# An antibody Fv against a Pseudomonas integrase

A phenylalanine in a loop between helices is the landmark of this site on a Pseudomonas integrase. In the starting antibody Fv, residues from both VH and VL gather around its ring.

Target sequence, possibly a single domain: MATSDPLLKKTFRDDLKELVQLVRMDEKYAALVVDGFLPIDKSSSLYSFQRKVRIEELSKKYGIPLDGDTV

Starting Fv: VH: QVHLVQSGSELKKPGASVKVSCKASGYTFTELFIKWVRQAPGQGLEWMGWILAEVGKPAYAQGFTGRFVFSLDTSVDTAFLEISSLKTEDTGIYYCATAVVSDYYDDSGHYTIYDVWGRGTLVTVSS VL: QSVLTQPPSASGTPGQSVNISCSGSSSNIGSNSVYWYQQLPGTAPKLLIYRNSKRASGVPDRFSGSKSDTSASLAISGLRSEDEADYYCATNDSSLGVNLFGGGTKLTVL

Computed backbone of the complex, before any changes:
Amino acid sequence: MATSDPLLKKTFRDDLKELVQLVRMDEKYAALVVDGFLPIDKSSSLYSFQRKVRIEELSKKYGIPLDGDTV
Amino acid sequence: QVHLVQSGSELKKPGASVKVSCKASGYTFTELFIKWVRQAPGQGLEWMGWILAEVGKPAYAQGFTGRFVFSLDTSVDTAFLEISSLKTEDTGIYYCATAVVSDYYDDSGHYTIYDVWGRGTLVTVSS
Amino acid sequence: QSVLTQPPSASGTPGQSVNISCSGSSSNIGSNSVYWYQQLPGTAPKLLIYRNSKRASGVPDRFSGSKSDTSASLAISGLRSEDEADYYCATNDSSLGVNLFGGGTKLTVL
């Protein structure tokens, strides 16, 4: 069933953009840490955790399994 | 192409304050981190700490937890370093720097790191 | 009193090769990628090498990096007068949770 509700399309598009951005940032920060450009400290660890929680929320909202998740 | 443009040289007396700016362009500012590096005359490079632009929480290296403050203004994509109660030993060049990861992988499945530095801001503290 | 120890100076003549060492520990060089900066007089540092041995964009192949155990080395072959600069190794320290610079090596080309 196709939706014609503009608000539902906009909400889905906004959530998808957020999810993509969060995953990209998680990958980029991991790379910078591995390559020695960015240290892990309490601030970056807290932010990384908050990012992962939000990724999980959005993934569950739309039923999208992530790496290692099995439905 | 990320660019970091720093504010100009500063001449200050002991006890004054200084605020150095670092304006970023050519990249989404909230995806950057900004590092601050000090270089005293004739000496090596010294990490002062860093700030994540998305969160705005600074982290300071040892020895920089007092008179040194990192801040941001995301409306103009600018990071700031403020030094209060200036001492003559604060004389030096202050750099802002960042690193960004390419959006694609090379033939080995690896991404490229682009390292970007401002030109530096000379702060001179003398009586 | 840098955690990463570099010789304070090095020298060579045009056409020769030099190595600049960087000694650390298991919590920094031993566990993390090493990168190298060149700082020409009066300029900001420029990345030469990252991921231990990968040249940054635009860096000539006469610059190479290597790492073994808790030490790293920057090799410069075919020395030129424009290579006269300060060189810094850098890495993350997993135990301290910080970035580190080496103390720097001043290279003189005669």
């Amino acid at each position: 069933m196709a939706t014609s509700d503009p608000l539902l399309k906009k909400t889905f598009r906004d959530d998808l953009k957020e999810l993509v951005q969060l995953v990209r940032m998680d990958e980029k920060y991991a790379a910078l840490v591995v390559d020695g450009f960015l240290p892990i400290d309490k601030s970056s660890s807290l932010y990384s955790f908050q990012r992962k929680v939000r990724i999980e929320e959005l993934s569950k909202k739309y039923g999208i399994p992530l790496d290692g998740d099995t439905v | 192409q990320v660019h970091l443009v720093q504010s100009g040289s500063e001449l200050k007396k002991p006890g004054a304050s200084v605020k150095v700016s670092c304006k970023a362009s050519g990249y989404t500012f909230t995806e950057l981190f900004i590092k601050w590096v000090r270089q005293a005359p004739g000496q090596g490079l010294e990490w002062m700490g860093w700030i994540l632009a998305e969160v705005g929480k600074p982290a300071y290296a040892q020895g920089f937890t007092g008179r040194f403050v990192f801040s941001l203004d995301t409306s103009v994509d600018t990071a700031f370093l403020e030094i209060s109660s200036l001492k003559t030993e604060d004389t030096g060049i202050y750099y802002c720097a960042t690193a960004v990861v390419s959006d694609y992988y090379d033939d080995s499945g690896h991404y490229t790191i682009y390292d970007v530095w401002g030109r530096g801001t000379l702060v001179t503290v003398s009586s | 009193q840098s955690v990463l120890t570099q010789p304070p100076s090095a020298s060579g003549t045009p056409g020769q090769s030099v190595n600049i060492s960087c000694s650390g520990s298991s919590s920094n060089i031993g566990s993390n990628s090493v990168y190298w900066y060149q700082q020409l007089p009066g300029t900001a540092p420029k990345l030469l090498i990252y991921r231990n041995s990968k040249r940054a964009s635009g860096v000539p192949d006469r610059f190479s990096g290597s790492k073994s155990d808790t030490s790293a080395s920057l090799a410069i072959s075919g020395l030129r007068s424009e290579d006269e600069a300060d060189y810094y190794c850098a890495t993350n320290d997993s135990s301290l949770g910080v970035n580190l610079f080496g103390g720097g090596t001043k290279l003189t080309v005669l």

All structures and binding changes here are a computer model's predictions, not observations. Numbering runs sequentially along each chain. Binder residues are marked VH or VL, and unmarked ones, such as that phenylalanine, F37, belong to the target. Each design is built on and compared with the incumbent, the best design so far.

## VH L52F

Q: VH L52, in CDR-H2, rests against Y29 and Y47. How does L52F look for binding?

A: Unremarkable, with predicted binding about unchanged. The ring keeps Y47 and trades Y29 for M25, probably an even exchange of hydrophobic contact.

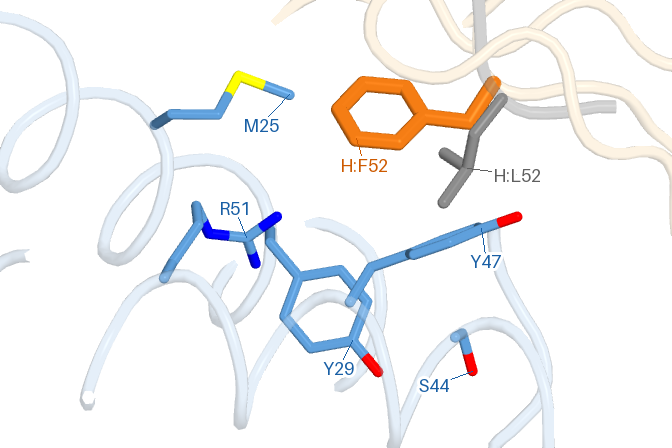
VH L52F near M25, Y29 and Y47, with the old side chain gray, the new one orange and target residues blue. The close-ups each come from a single predicted structure, whose polar contacts are dashed; a bond that most other predictions lack is treated as absent in the text.

## VH Y111F

Q: VH Y111, in CDR-H3, lies against A31. Does binding drop with Y111F?

A: No, it is predicted to stay level. Phenylalanine keeps A31 and reaches E27, suggesting that the hydroxyl is dispensable here.

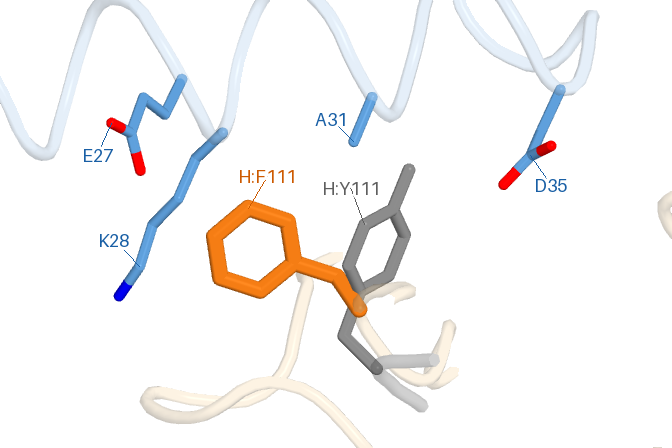
VH Y111F with E27, K28, A31 and D35.

## VL V98I

Q: VL V98, in CDR-L3, only grazes P39. Could V98I give a tighter hold?

A: No, the modelled hold stays similar. Isoleucine also just skims P39, so its extra carbon apparently finds little to grip.

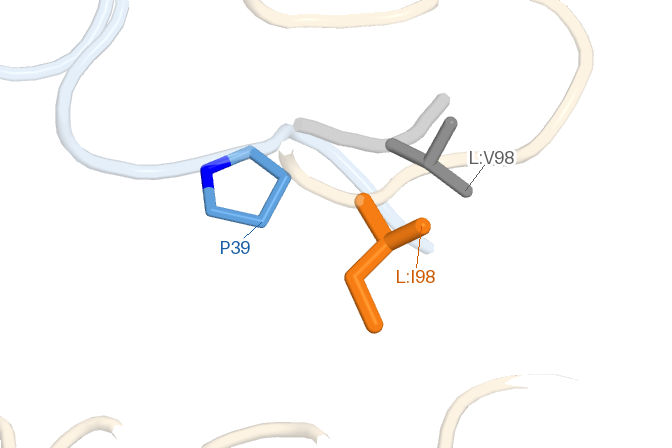
VL V98I beside P39.

## VH K35R

Q: VH K35, in CDR-H1, hydrogen-bonds to the F37 backbone. Where does K35R land relative to the incumbent?

A: Above it in predicted binding, so the swap is carried forward. Arginine only brushes F37 in this model, while VH V101 gains A31 and VH W50 and VH E54 lose D41 and M25, respectively. These contacts do not readily explain the gain.

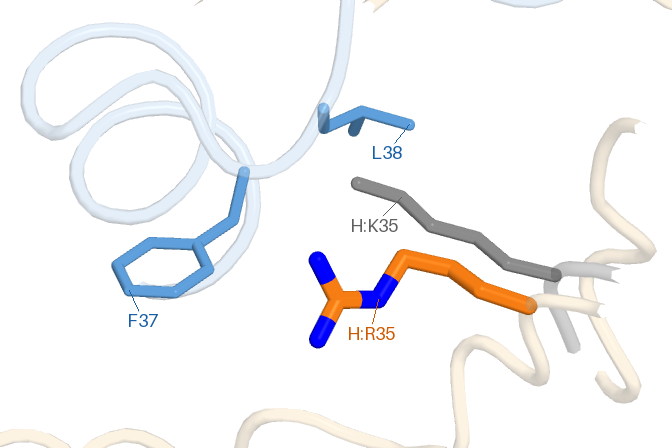
VH K35R with F37 and L38.

## VL V98I with VH R35

Q: VL V98 still sits at the fringe of P39. How does V98I look on the new incumbent?

A: Computed binding is essentially unchanged. The contact remains glancing, and valine stays.

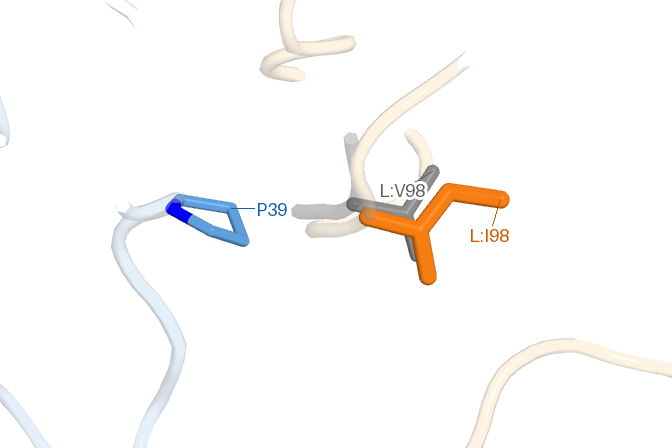
VL V98I next to P39.

## VH L52T

Q: In the incumbent, VH L52 makes only light contact with M25. Does L52T weaken binding?

A: No, the prediction stays level. Threonine has no lasting contact with the target, so leucine probably contributes little in this design.

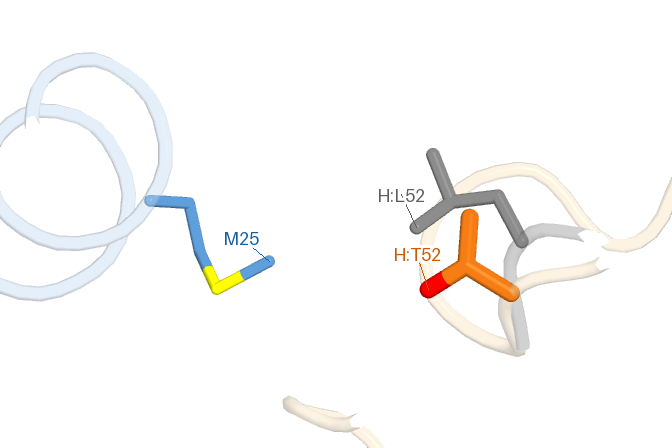
VH L52T near M25.

## VH I113T

Q: VH I113, in CDR-H3, presses on F37. Could I113T tighten the hold?

A: No, a similar hold is expected. Threonine keeps F37 and hydrogen-bonds to D35. The new bond may simply offset the smaller hydrophobic surface.

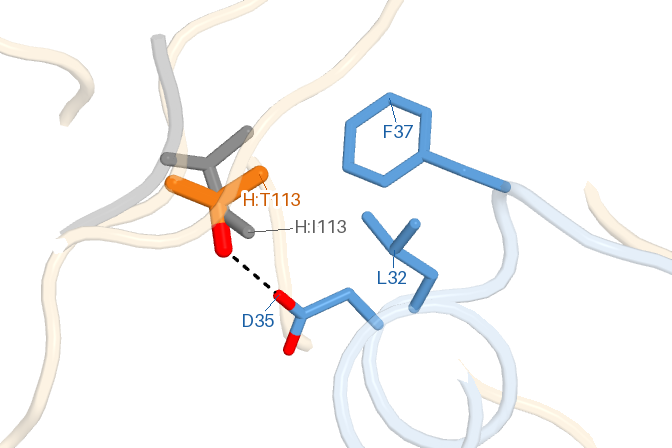
VH I113T with L32, D35 and F37.

## VL Y50I

Q: VL Y50, a framework residue, leans on F37. Where does Y50I land?

A: On par with the incumbent in predicted binding. Isoleucine meets F37 too, so an aromatic ring seems unnecessary.

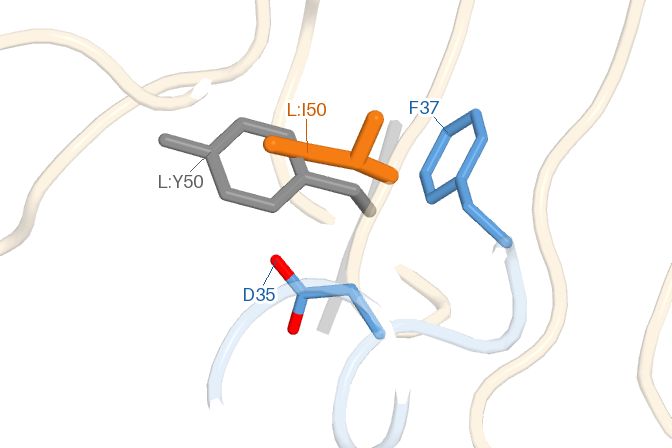
VL Y50I with D35 and F37.

## VL Y50W

Q: How does Y50W look in place of that same VL tyrosine against F37?

A: Modelled binding hardly moves. Tryptophan covers D35 as well as F37, but the added surface brings no evident benefit.

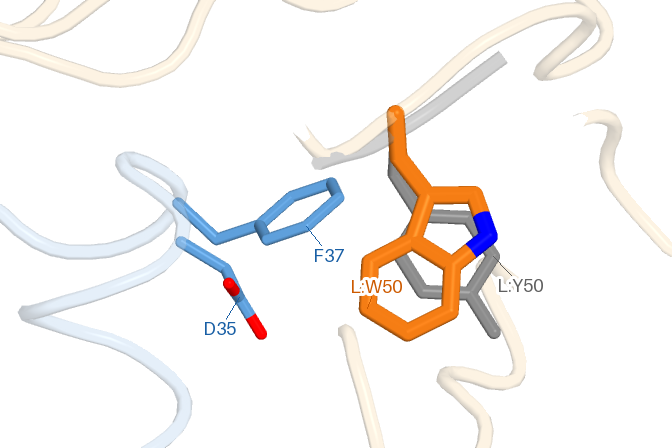
VL Y50W beside D35 and F37.

## VH W50Y

Q: VH W50, in CDR-H2, lies across L38, P39 and S44. Does binding fall with W50Y?

A: No, it is predicted to rise, and the swap joins VH K35R in the incumbent. Tyrosine gives up S44, keeps L38 and P39, and hydrogen-bonds to D41, while VH L52 regains Y29. A ring tipped with a hydroxyl likely suits this hydrophobic patch with its acidic edge.

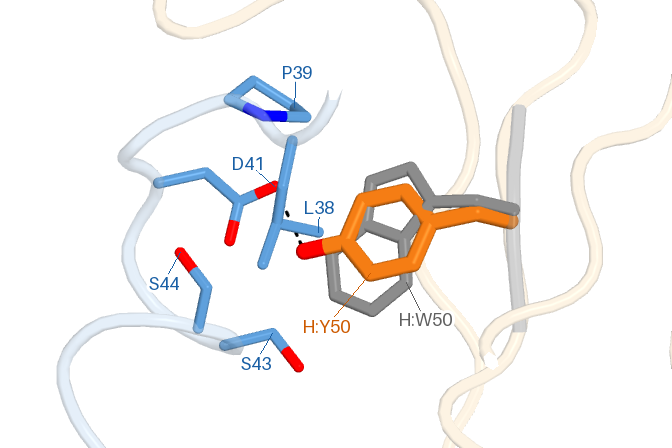
VH W50Y with L38, P39, D41 and S44.

## VH L52Y

Q: VH L52 now touches Y29. Could L52Y give a tighter hold?

A: No, the predicted hold is looser. Tyrosine moves to M25 and Y47, VH F33 loses F37, and VH E54 loses a salt bridge to the target's R51. Phenylalanine was tolerated earlier, so the hydroxyl or the changed surroundings may matter more than the ring itself.

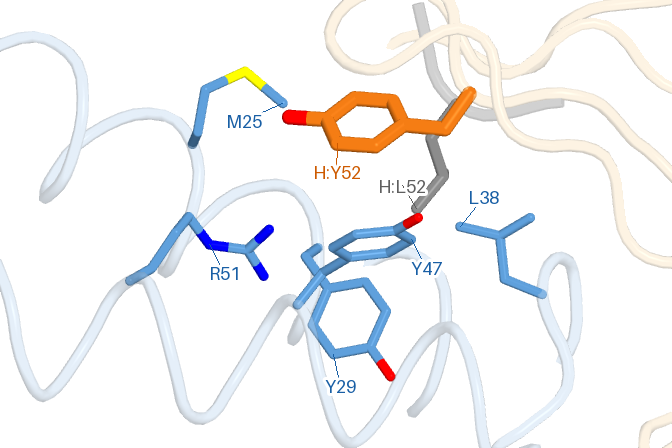
VH L52Y among M25, Y29, Y47 and the target's R51.

## VL S33T

Q: VL S33, in CDR-L1, hydrogen-bonds to the V34 backbone and nestles against D35. Where does S33T land?

A: Below the incumbent in computed binding. Threonine hydrogen-bonds to the backbone at V34 and D35, but VL N92 loses its contact with G36. The added methyl may crowd a close approach to the loop.

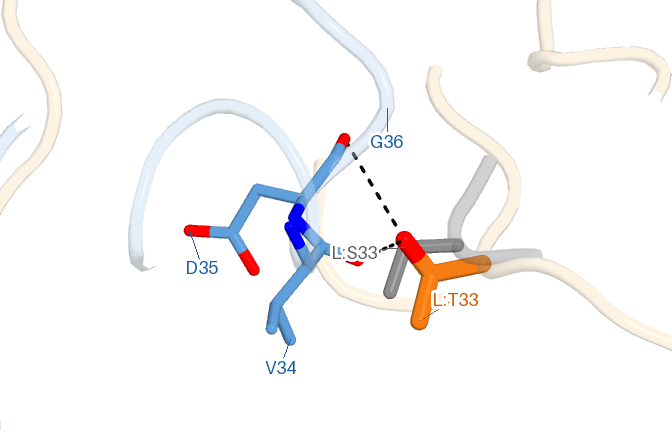
VL S33T with V34, D35 and G36.

## VL Y50T

Q: VL Y50 still flanks F37. How does Y50T look for binding?

A: About the same, by prediction. Threonine only skirts D35 and F37, while VH I113 and VL R51 settle against D35. With small and large replacements faring alike, this position seems to carry little load.

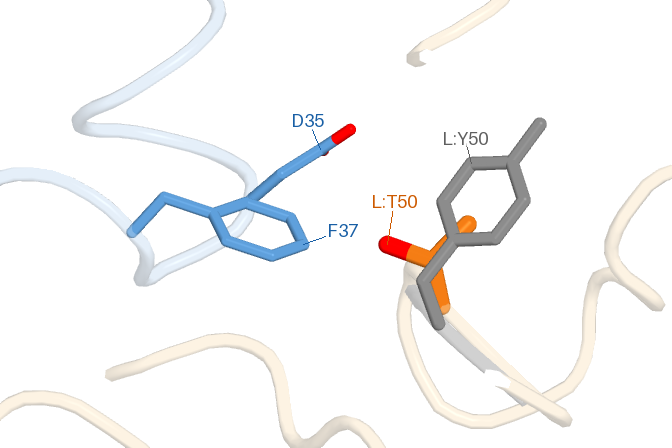
VL Y50T near D35 and F37.

## VH F33L

Q: VH F33, in CDR-H1, sits among L32, F37 and L38. Does F33L reduce binding?

A: No, predicted binding improves, and the swap enters the incumbent. Leucine keeps the same partners. VH Y50 now lies against D41 and the VH V101 backbone hydrogen-bonds to K28, although salt bridges from VH E31 to K28 and VH E54 to the target's R51 disappear. The smaller side chain probably lets the surfaces seat more closely.

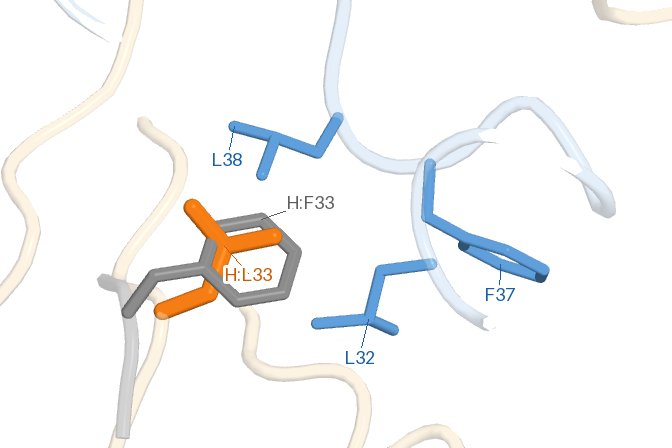
VH F33L with L32, F37 and L38.

## VH L33W

Q: VH L33 now occupies that hollow between L32, F37 and L38. Could L33W tighten the hold?

A: No, the modelled hold is far looser. Tryptophan touches the same residues, and VL N99 gains a hydrogen bond to the F37 backbone, but bonds from VH E54 to Y29 and VL N92 to the L38 backbone are lost. Leucine beats phenylalanine and tryptophan alike, which suggests limited room.

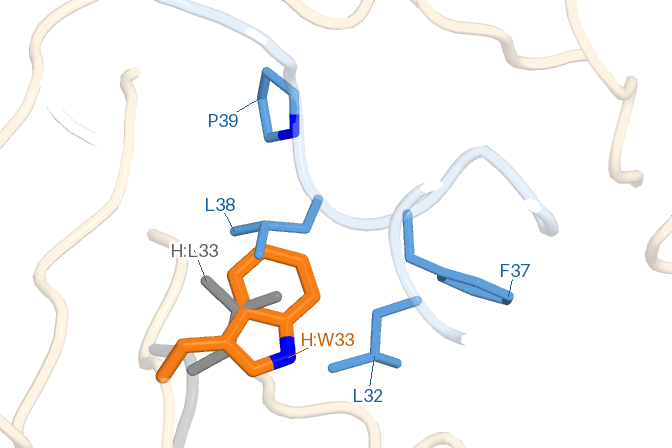
VH L33W with L32, F37, L38 and P39.

## VH V55T

Q: VH V55, in CDR-H2, rests on Y47. Where does V55T land?

A: Level with the incumbent in predicted binding, so valine stays. Threonine, similar in shape, keeps Y47, and a new hydrogen bond from VH E54 to Y47 brings no clear gain.

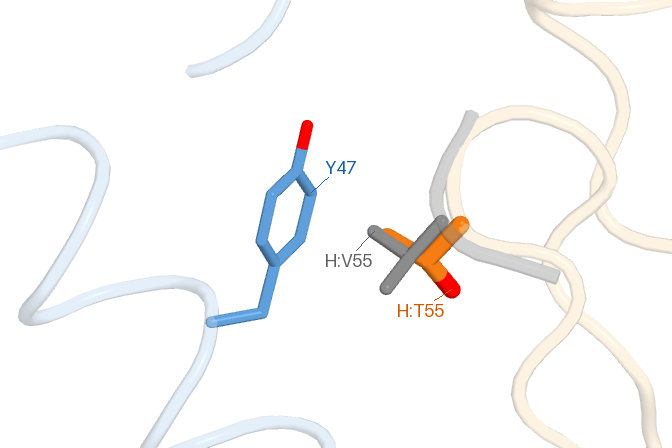
VH V55T beside Y47.

## VH F33L/K35R/W50Y

The best design carries these three VH swaps and an unchanged VL. Its predicted binding is far better than the start's, with moderate confidence in the modelled interface.

Final Fv: VH: QVHLVQSGSELKKPGASVKVSCKASGYTFTELLIRWVRQAPGQGLEWMGYILAEVGKPAYAQGFTGRFVFSLDTSVDTAFLEISSLKTEDTGIYYCATAVVSDYYDDSGHYTIYDVWGRGTLVTVSS VL: QSVLTQPPSASGTPGQSVNISCSGSSSNIGSNSVYWYQQLPGTAPKLLIYRNSKRASGVPDRFSGSKSDTSASLAISGLRSEDEADYYCATNDSSLGVNLFGGGTKLTVL

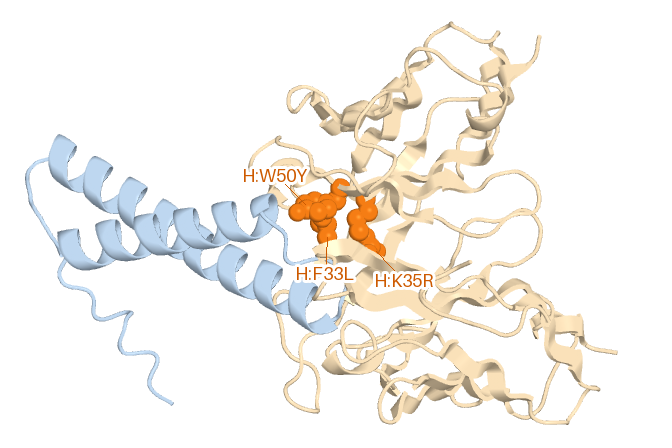
The final complex, with the target pale blue, the binder pale orange and side chains that differ from the start as orange spheres.

## What this target wants

The predictions favor a close fit around F37 and its neighbours. They favor leucine at VH 33 against L32, F37 and L38, and tyrosine at VH 50 to cover L38 and P39 while bonding to D41. Arginine is preferred to lysine at VH 35 and, in the final model, hydrogen-bonds to the F37 backbone.

Polar residues hold the backbone from V33 to L38: a small serine at VL 33, plus VL Y35, VL N92 and VL N99. VH E31 and VH D103 pair with R24, VH D103 also with K28, and VL R51 with D35. Of these, only VL S33 is tested by a swap.

The swaps at VL 50, VL 98, VH 55, VH 111 and VH 113 leave predicted binding about level, even when they add contacts. The predictions argue against tyrosine at VH 52, threonine at VL 33 and, most strongly, tryptophan at VH 33.